A tryptophan marks the mostly helical site that this nanobody (VHH) was designed to cover on a MafI family immunity protein from Microbulbifer. The structures and binding effects described here were all computed, and none was measured.

Target sequence, possibly a single domain of the protein: MSTINMEYLIKEGRELLQNLEDLASSYHVKSDMHEKLSWETVGIGGMLSQLVSGSELTYSLISSNLEKEWGQELVDSHPDLFKRVYRFRDAYYRAKNT

Starting nanobody: QVQLVESGGGLVQAGDSLTLSCAASGRTDSIYAMGWFRQHPGKEREFVASINVFTGRTYYADSVKGRFTISRDDVKNMVYLQMNSLKPEDTAVYYCAAGRNFLRFSDPGYVDYWGQGTQVTVSS

In silico complex, binder last:
Amino acid sequence: MSTINMEYLIKEGRELLQNLEDLASSYHVKSDMHEKLSWETVGIGGMLSQLVSGSELTYSLISSNLEKEWGQELVDSHPDLFKRVYRFRDAYYRAKNT
Amino acid sequence: QVQLVESGGGLVQAGDSLTLSCAASGRTDSIYAMGWFRQHPGKEREFVASINVFTGRTYYADSVKGRFTISRDDVKNMVYLQMNSLKPEDTAVYYCAAGRNFLRFSDPGYVDYWGQGTQVTVSS
């Protein structure tokens, strides 16, 4: 019987927010890249808020669109971060449907 | 529905310190940015400071950096603005603000909820 490790998922979400905020800080605040990263943090932040508070998990994920959302430049320059965000979204989806 | 209620404003002299408080209530489970804006007479609201409730990261407007400190009490859903070395140009209505987009929070268009404001007046 497998169990989702909620403590691990929450820890990963906090680290992802920190890493995404750090990356966004390397771009000008008015740049398209900063805006793209800001919306990623909104999504992860919302999911994380529900996980931390124990609220009903209500986010609908369109995870198949993550590569399109990021665009090739961002994916190619930060492939490991992209994979971690993808896996976080997937784990959230599994938690929502358990 | 999030409600934000500011307190702590008043009249002080240049060089004084003042602490503003903001109590957040309601459905706060989607809010991860909180902070302060201010509005000088006849001008648009301007960003003062923000805090990320998950990472603790803070951001300050250049005009207040080194003088103002934002902090949060997670248990009480309270945000504080400690204002030191106040100047007459800090005179404004100070608004508590909250929203879901910390990285864009310095733009008032990305604020989801506003308080009613508290007046701070700094006399010379």
């Amino acid at each position: 019987m497998s169990t989702i490790n909620m403590e691990y998922l929450i820890k990963e979400g906090r680290e992802l927010l920190q890493n995404l905020e750090d990356l966004a800080s390397s771009y000008h605040v008015k740049s398209d890249m900063h805006e793209k990263l800001s919306w990623e943090t909104v999504g992860i932040g919302g999911m994380l808020s529900q996980l931390v508070s124990g609220s009903e998990l209500t986010y609908s994920l369109i995870s198949s669109n993550l590569e399109k959302e990021w665009g090739q430049e961002l994916v190619d320059s930060h492939p490991d971060l992209f994979k971690r965000v993808y896996r976080f979204r997937d784990a959230y989806y599994r938690a929502k449907n358990t | 529905q999030v409600q934000l209620v500011e307190s702590g404003g008043g009249l002080v002299q240049a060089g004084d310190s003042l602490t503003l408080s903001c109590a957040a209530s309601g459905r706060t489970d989607s809010i991860y940015a909180m902070g302060w804006f201010r509005q000088h007479p006849g001008k648009e609201r301007e960003f003062v400071a923000s805090i990320n409730v998950f990472t603790g990261r803070t951001y300050y407007a250049d005009s207040v950096k080194g003088r103002f400190t934002i902090s949060r009490d997670d248990v009480k859903n309270m945000v504080y603005l400690q204002m030191n070395s106040l100047k007459p140009e800090d005179t404004a209505v100070y608004y508590c603000a909250a929203g879901r987009n910390f990285l864009r929070f310095s733009d008032p268009g990305y604020v989801d909820y506003w308080g009613q404001g508290t007046q701070v007046t700094v006399s010379s």

Residues are numbered sequentially along each chain, not by an antibody scheme. Every replacement was made in the binder and compared with the current lead, initially the starting design.

L103T replaced a CDR3 leucine that lay against target E21, A24, S38 and T41. In this model, it appeared to leave the binder far worse at binding. No reliable pose emerged, possibly because the shorter, more polar threonine could not fill the leucine's space.

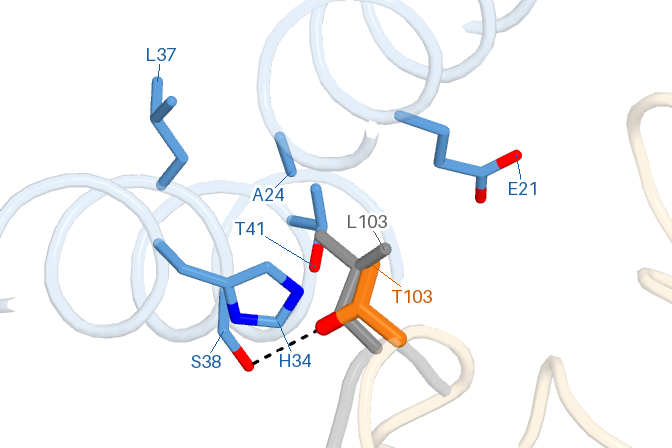
L103T near target E21, A24, S38 and T41, with the old side chain gray, the new one orange and target residues blue. Throughout, dashed lines are the polar contacts of just the one model drawn; the description keeps to bonds found in a majority of the models.

Y110L changed a CDR3 tyrosine resting on the target's tryptophan, W39. Predicted binding remained comparable, and the lead was unchanged. Leucine also reached W39, suggesting that this contact did not require an aromatic ring.

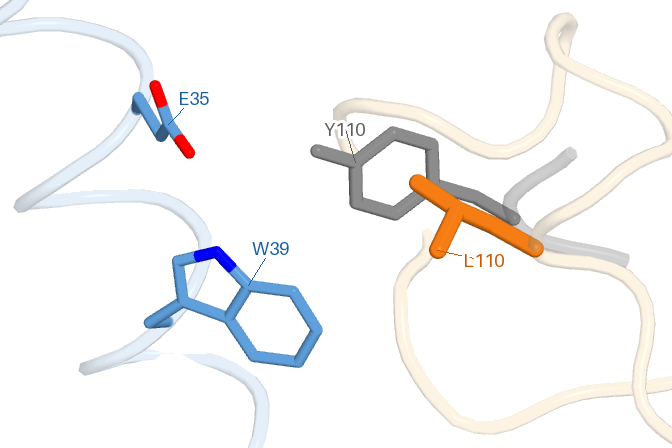
Y110L beside target E35 and W39.

N101F removed a CDR3 asparagine that hydrogen-bonded to target S38 and touched V42. The variant's predicted affinity decreased sharply. It could not be placed with confidence, perhaps because the ring was too bulky and could not supply the hydrogen bond.

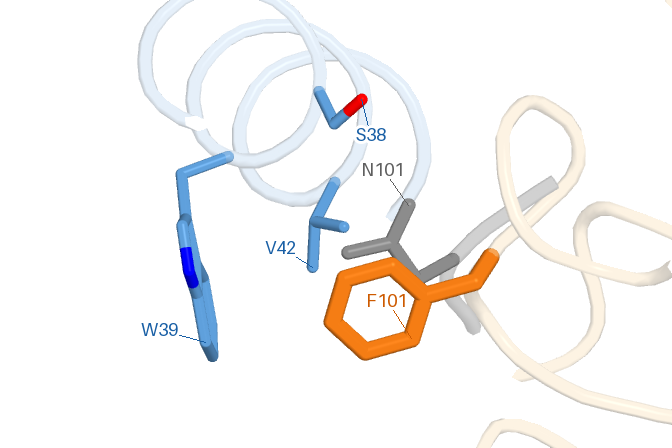
N101F with target S38, W39 and V42.

N101L exchanged the same asparagine, the partner of target S38 and V42, for a nonpolar residue of similar size. The modelled interaction lost much strength against the current lead. Again there was no dependable pose, hinting that the polar amide mattered beyond its size.

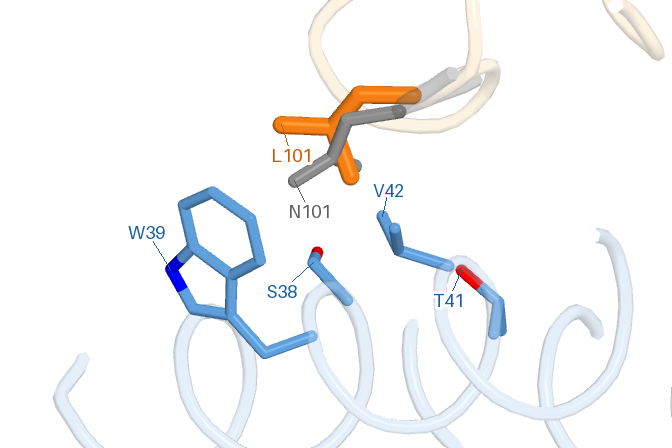
N101L with target S38, W39, T41 and V42.

L103K put lysine in place of the leucine lying against target E21, A24, S38 and T41. The model suggested a far poorer binder and gave no trustworthy arrangement for the complex. Despite the acidic E21 nearby, this spot probably favored nonpolar bulk over a charge.

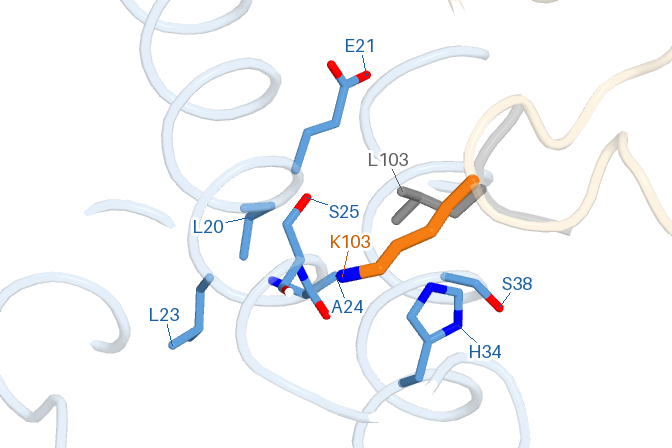
L103K laid onto the earlier design's pose, near target E21, A24 and S38.

R104N replaced a CDR3 arginine that formed a salt bridge with target E35 and leaned on S38. Computed binding deteriorated. Asparagine hydrogen-bonded to both, and binder Y59 gained a hydrogen bond to target S25, but these neutral contacts apparently did not make up for the charge pair.

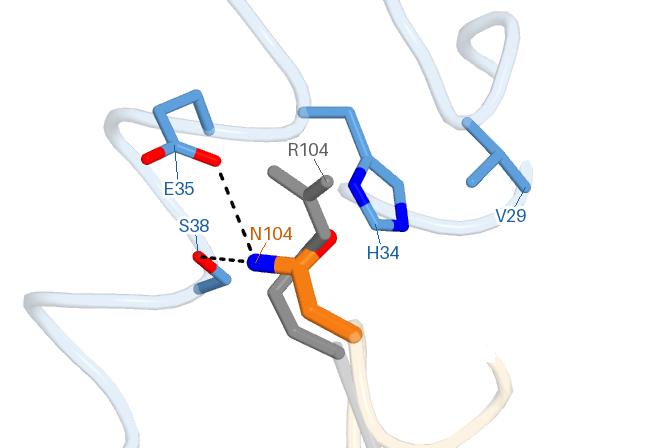
R104N near target H34, E35 and S38.

T55L changed a CDR2 threonine that touched target Q18 and hydrogen-bonded to E21. Predicted affinity increased, and this variant became the current lead. Leucine gave up the hydrogen bond but lay against target L17 as well as Q18, and covering that nonpolar surface was the likely benefit. Binder F54 also gained contact with target G45, while binder L103 lost contact with target A24.

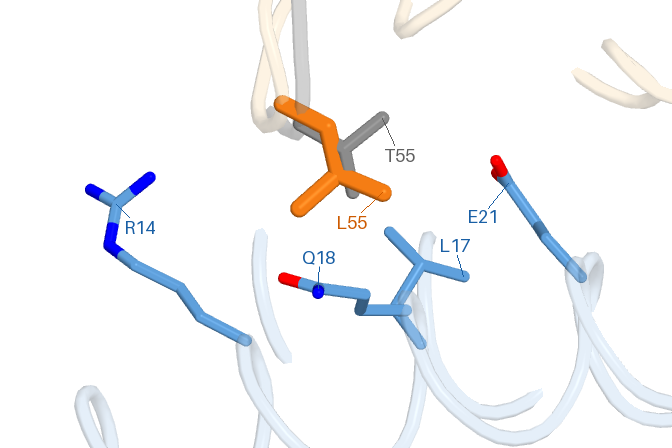
T55L with target R14, L17, Q18 and E21.

N101F was tried on the T55L lead, where the asparagine only touched target V42. The computed interaction was weaker than the lead's. Phenylalanine contacted target W39 and V42, and binder R104 gained a hydrogen bond to target H34 and packing against E35. These added contacts did not explain the decline.

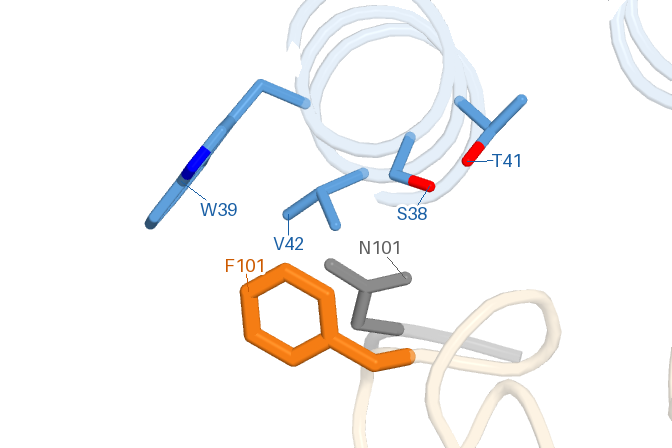
N101F near target S38, W39 and V42.

N52A removed a CDR2 asparagine's hydrogen bond to target E21. In this model, the binder appeared no better or worse, and the lead stood. Alanine made no lasting contact, but binder Y32 gained a hydrogen bond to the target's G46 backbone and binder R104 touched target H34. The original bond seemed dispensable, or was compensated.

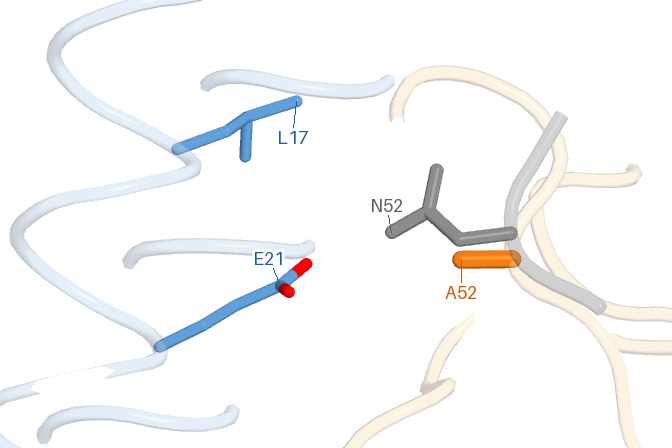
N52A beside target L17 and E21.

S30N changed a CDR1 serine that only grazed target S49. Predicted binding stayed about level, and the replacement was not kept. Asparagine was just as peripheral, so it probably had little to gain or disturb.

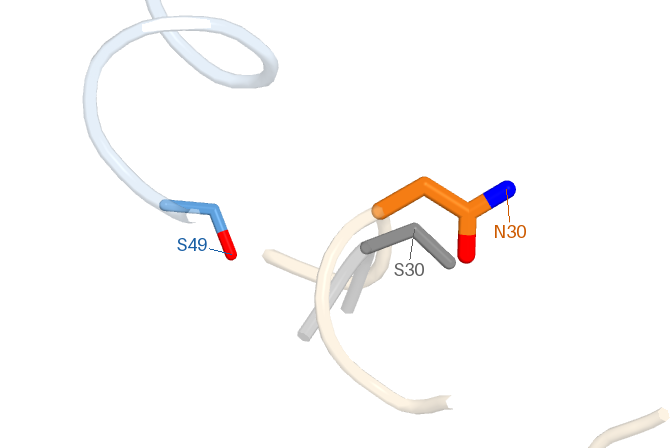
S30N next to target S49.

Y110A truncated the tyrosine that, in the current lead, rested on target W39 and hydrogen-bonded to E35. Expected affinity decreased. Alanine held neither contact. Since leucine had been tolerated earlier, the position seemed to need enough bulk to reach the tryptophan.

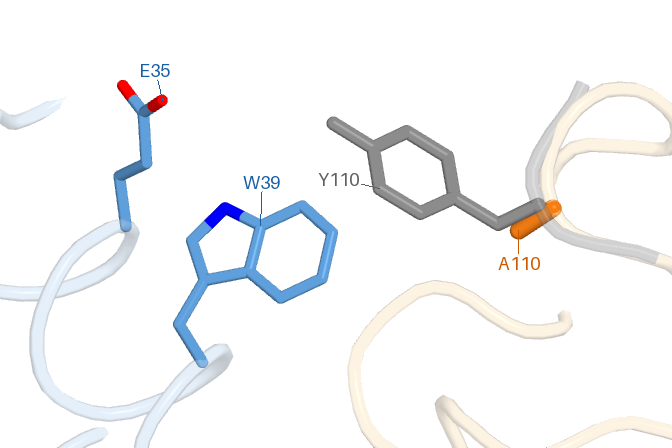
Y110A with target E35 and W39.

D29F replaced a CDR1 aspartate whose backbone hydrogen-bonded to target S49. The modelled interaction lost strength against the current lead. That bond survived, so the contacts offered no clear explanation, although a nonpolar ring may have suited this serine-rich edge poorly.

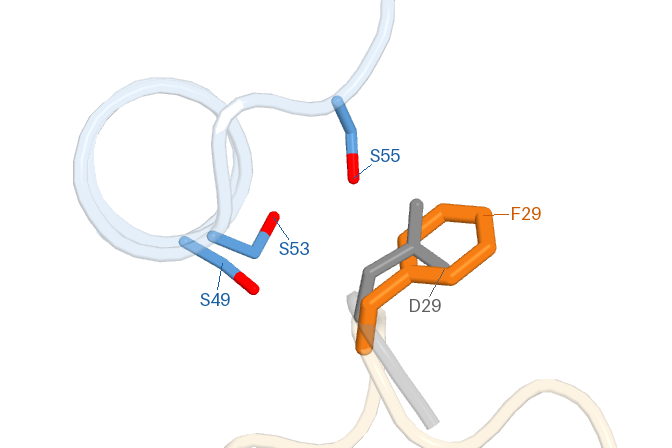
D29F near target S49, S53 and S55.

L55Q swapped the leucine lying against target L17 and Q18 for glutamine. The model indicated a poorer binder. Glutamine still touched Q18 and hydrogen-bonded to the target's R14 backbone, but it lost L17. As with the original threonine, a hydrogen bond seemed to be worth less here than nonpolar packing.

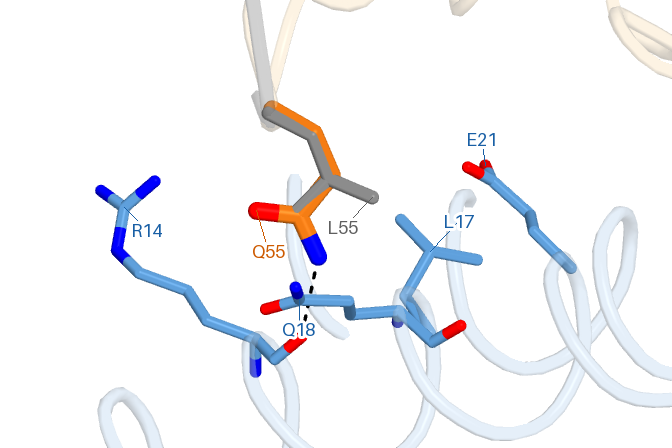
L55Q with target R14, L17 and Q18.

F54Q changed a CDR2 phenylalanine that sat against target L17, G45, L48 and S49 and made a backbone hydrogen bond to R14. Computed binding remained comparable, leaving the lead in place. Glutamine kept only the L17 and L48 contacts, which suggested that the ring was not essential.

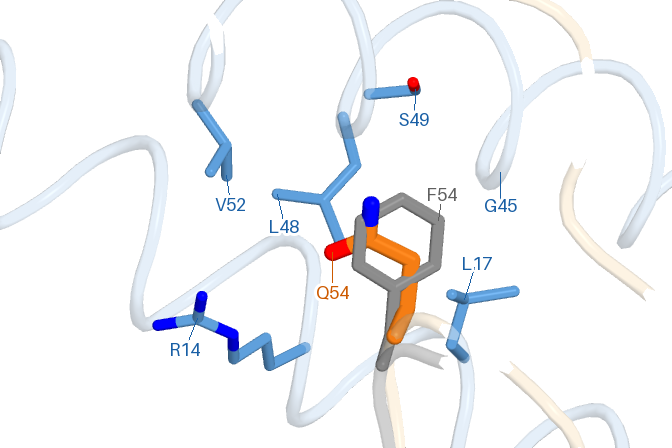
F54Q among target R14, L17, G45, L48 and S49.

N52D turned the asparagine hydrogen-bonded to target E21 into aspartate. Predicted affinity fell steeply. Negative charges now lay close together, and since alanine had been tolerated, repulsion was a likelier cause than the missing bond.

The surrounding contacts shifted too. Binder D29 and F54 lost their backbone hydrogen bonds, and binder Y32 left target G45 and hydrogen-bonded to target Y59. Target E21 gained packing from binder R57 and a hydrogen bond from the binder's own Y59.

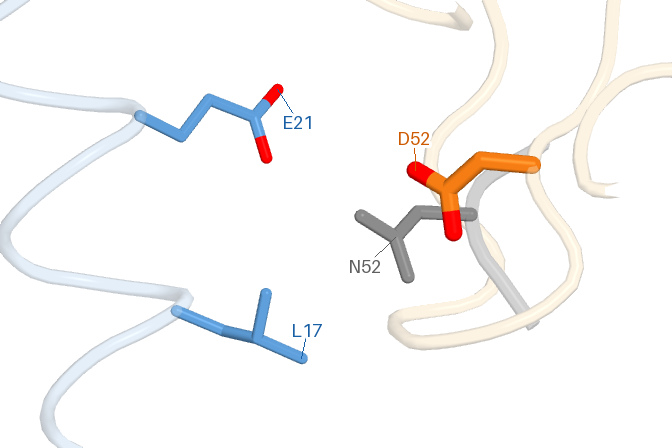
N52D beside target L17 and E21.

F54L put leucine in place of the phenylalanine that contacted target L17, G45, L48 and S49 and bonded through its backbone to R14. The modelled interaction gained strength, making this variant, which also carried T55L, the current lead. Leucine kept all those contacts, and binder Y32 added a hydrogen bond to the target's T41 backbone. It may have fitted more easily than the ring while staying more hydrophobic than glutamine.

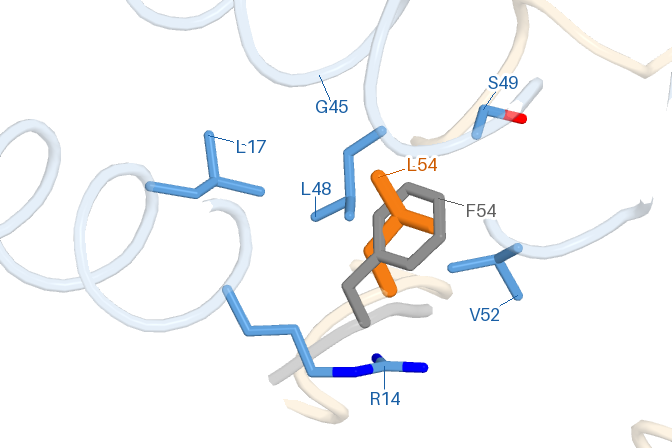
F54L among target R14, L17, G45, L48 and S49.

N101F was applied to this lead, in which the asparagine hydrogen-bonded to target S38 and touched V42. In this model, the binder appeared worse at binding. The ring contacted target S38, W39 and V42, but the hydrogen bond was gone, as was that from binder Y32 to the target's T41 backbone.

Binder R104 also traded its salt bridge to target E35 and its S38 contact for packing against E35 and a hydrogen bond to the target's V29 backbone. The ring probably unsettled its neighbors.

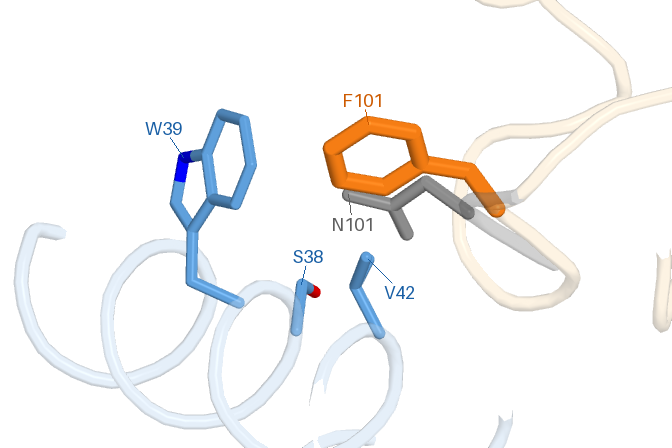
N101F against target S38, W39 and V42.

The best design overall carried T55L and F54L. It was predicted to bind far better than the starting nanobody, with moderate confidence in the modelled interface.

Final nanobody: QVQLVESGGGLVQAGDSLTLSCAASGRTDSIYAMGWFRQHPGKEREFVASINVLLGRTYYADSVKGRFTISRDDVKNMVYLQMNSLKPEDTAVYYCAAGRNFLRFSDPGYVDYWGQGTQVTVSS

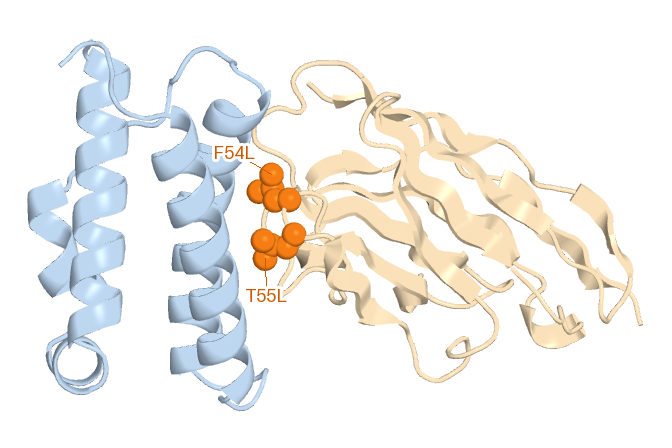
The whole final complex, with the target pale blue, the binder pale orange and the side chains that differ from the start as orange spheres.

Overall, the predictions favored leucines at binder positions 54 and 55, covering the target patch around L17, Q18, G45 and L48. In CDR3 they favored leucine at 103 against target E21, S38 and T41, asparagine at 101 by target S38 and V42, arginine at 104 paired with target E35, and tyrosine or leucine at 110 on target W39. Binder Y32 on target T41 and binder R57, salt-bridged to target E21 and D22, also contributed to the modelled interface but were never varied.

The binder tolerated asparagine at 30 and alanine at 52. The predictions argued against an acid at 52 beside target E21, threonine or lysine at 103, large nonpolar residues at 101, polar residues at 55, phenylalanine at 29, and losing either the charge at 104 or the bulk at 110.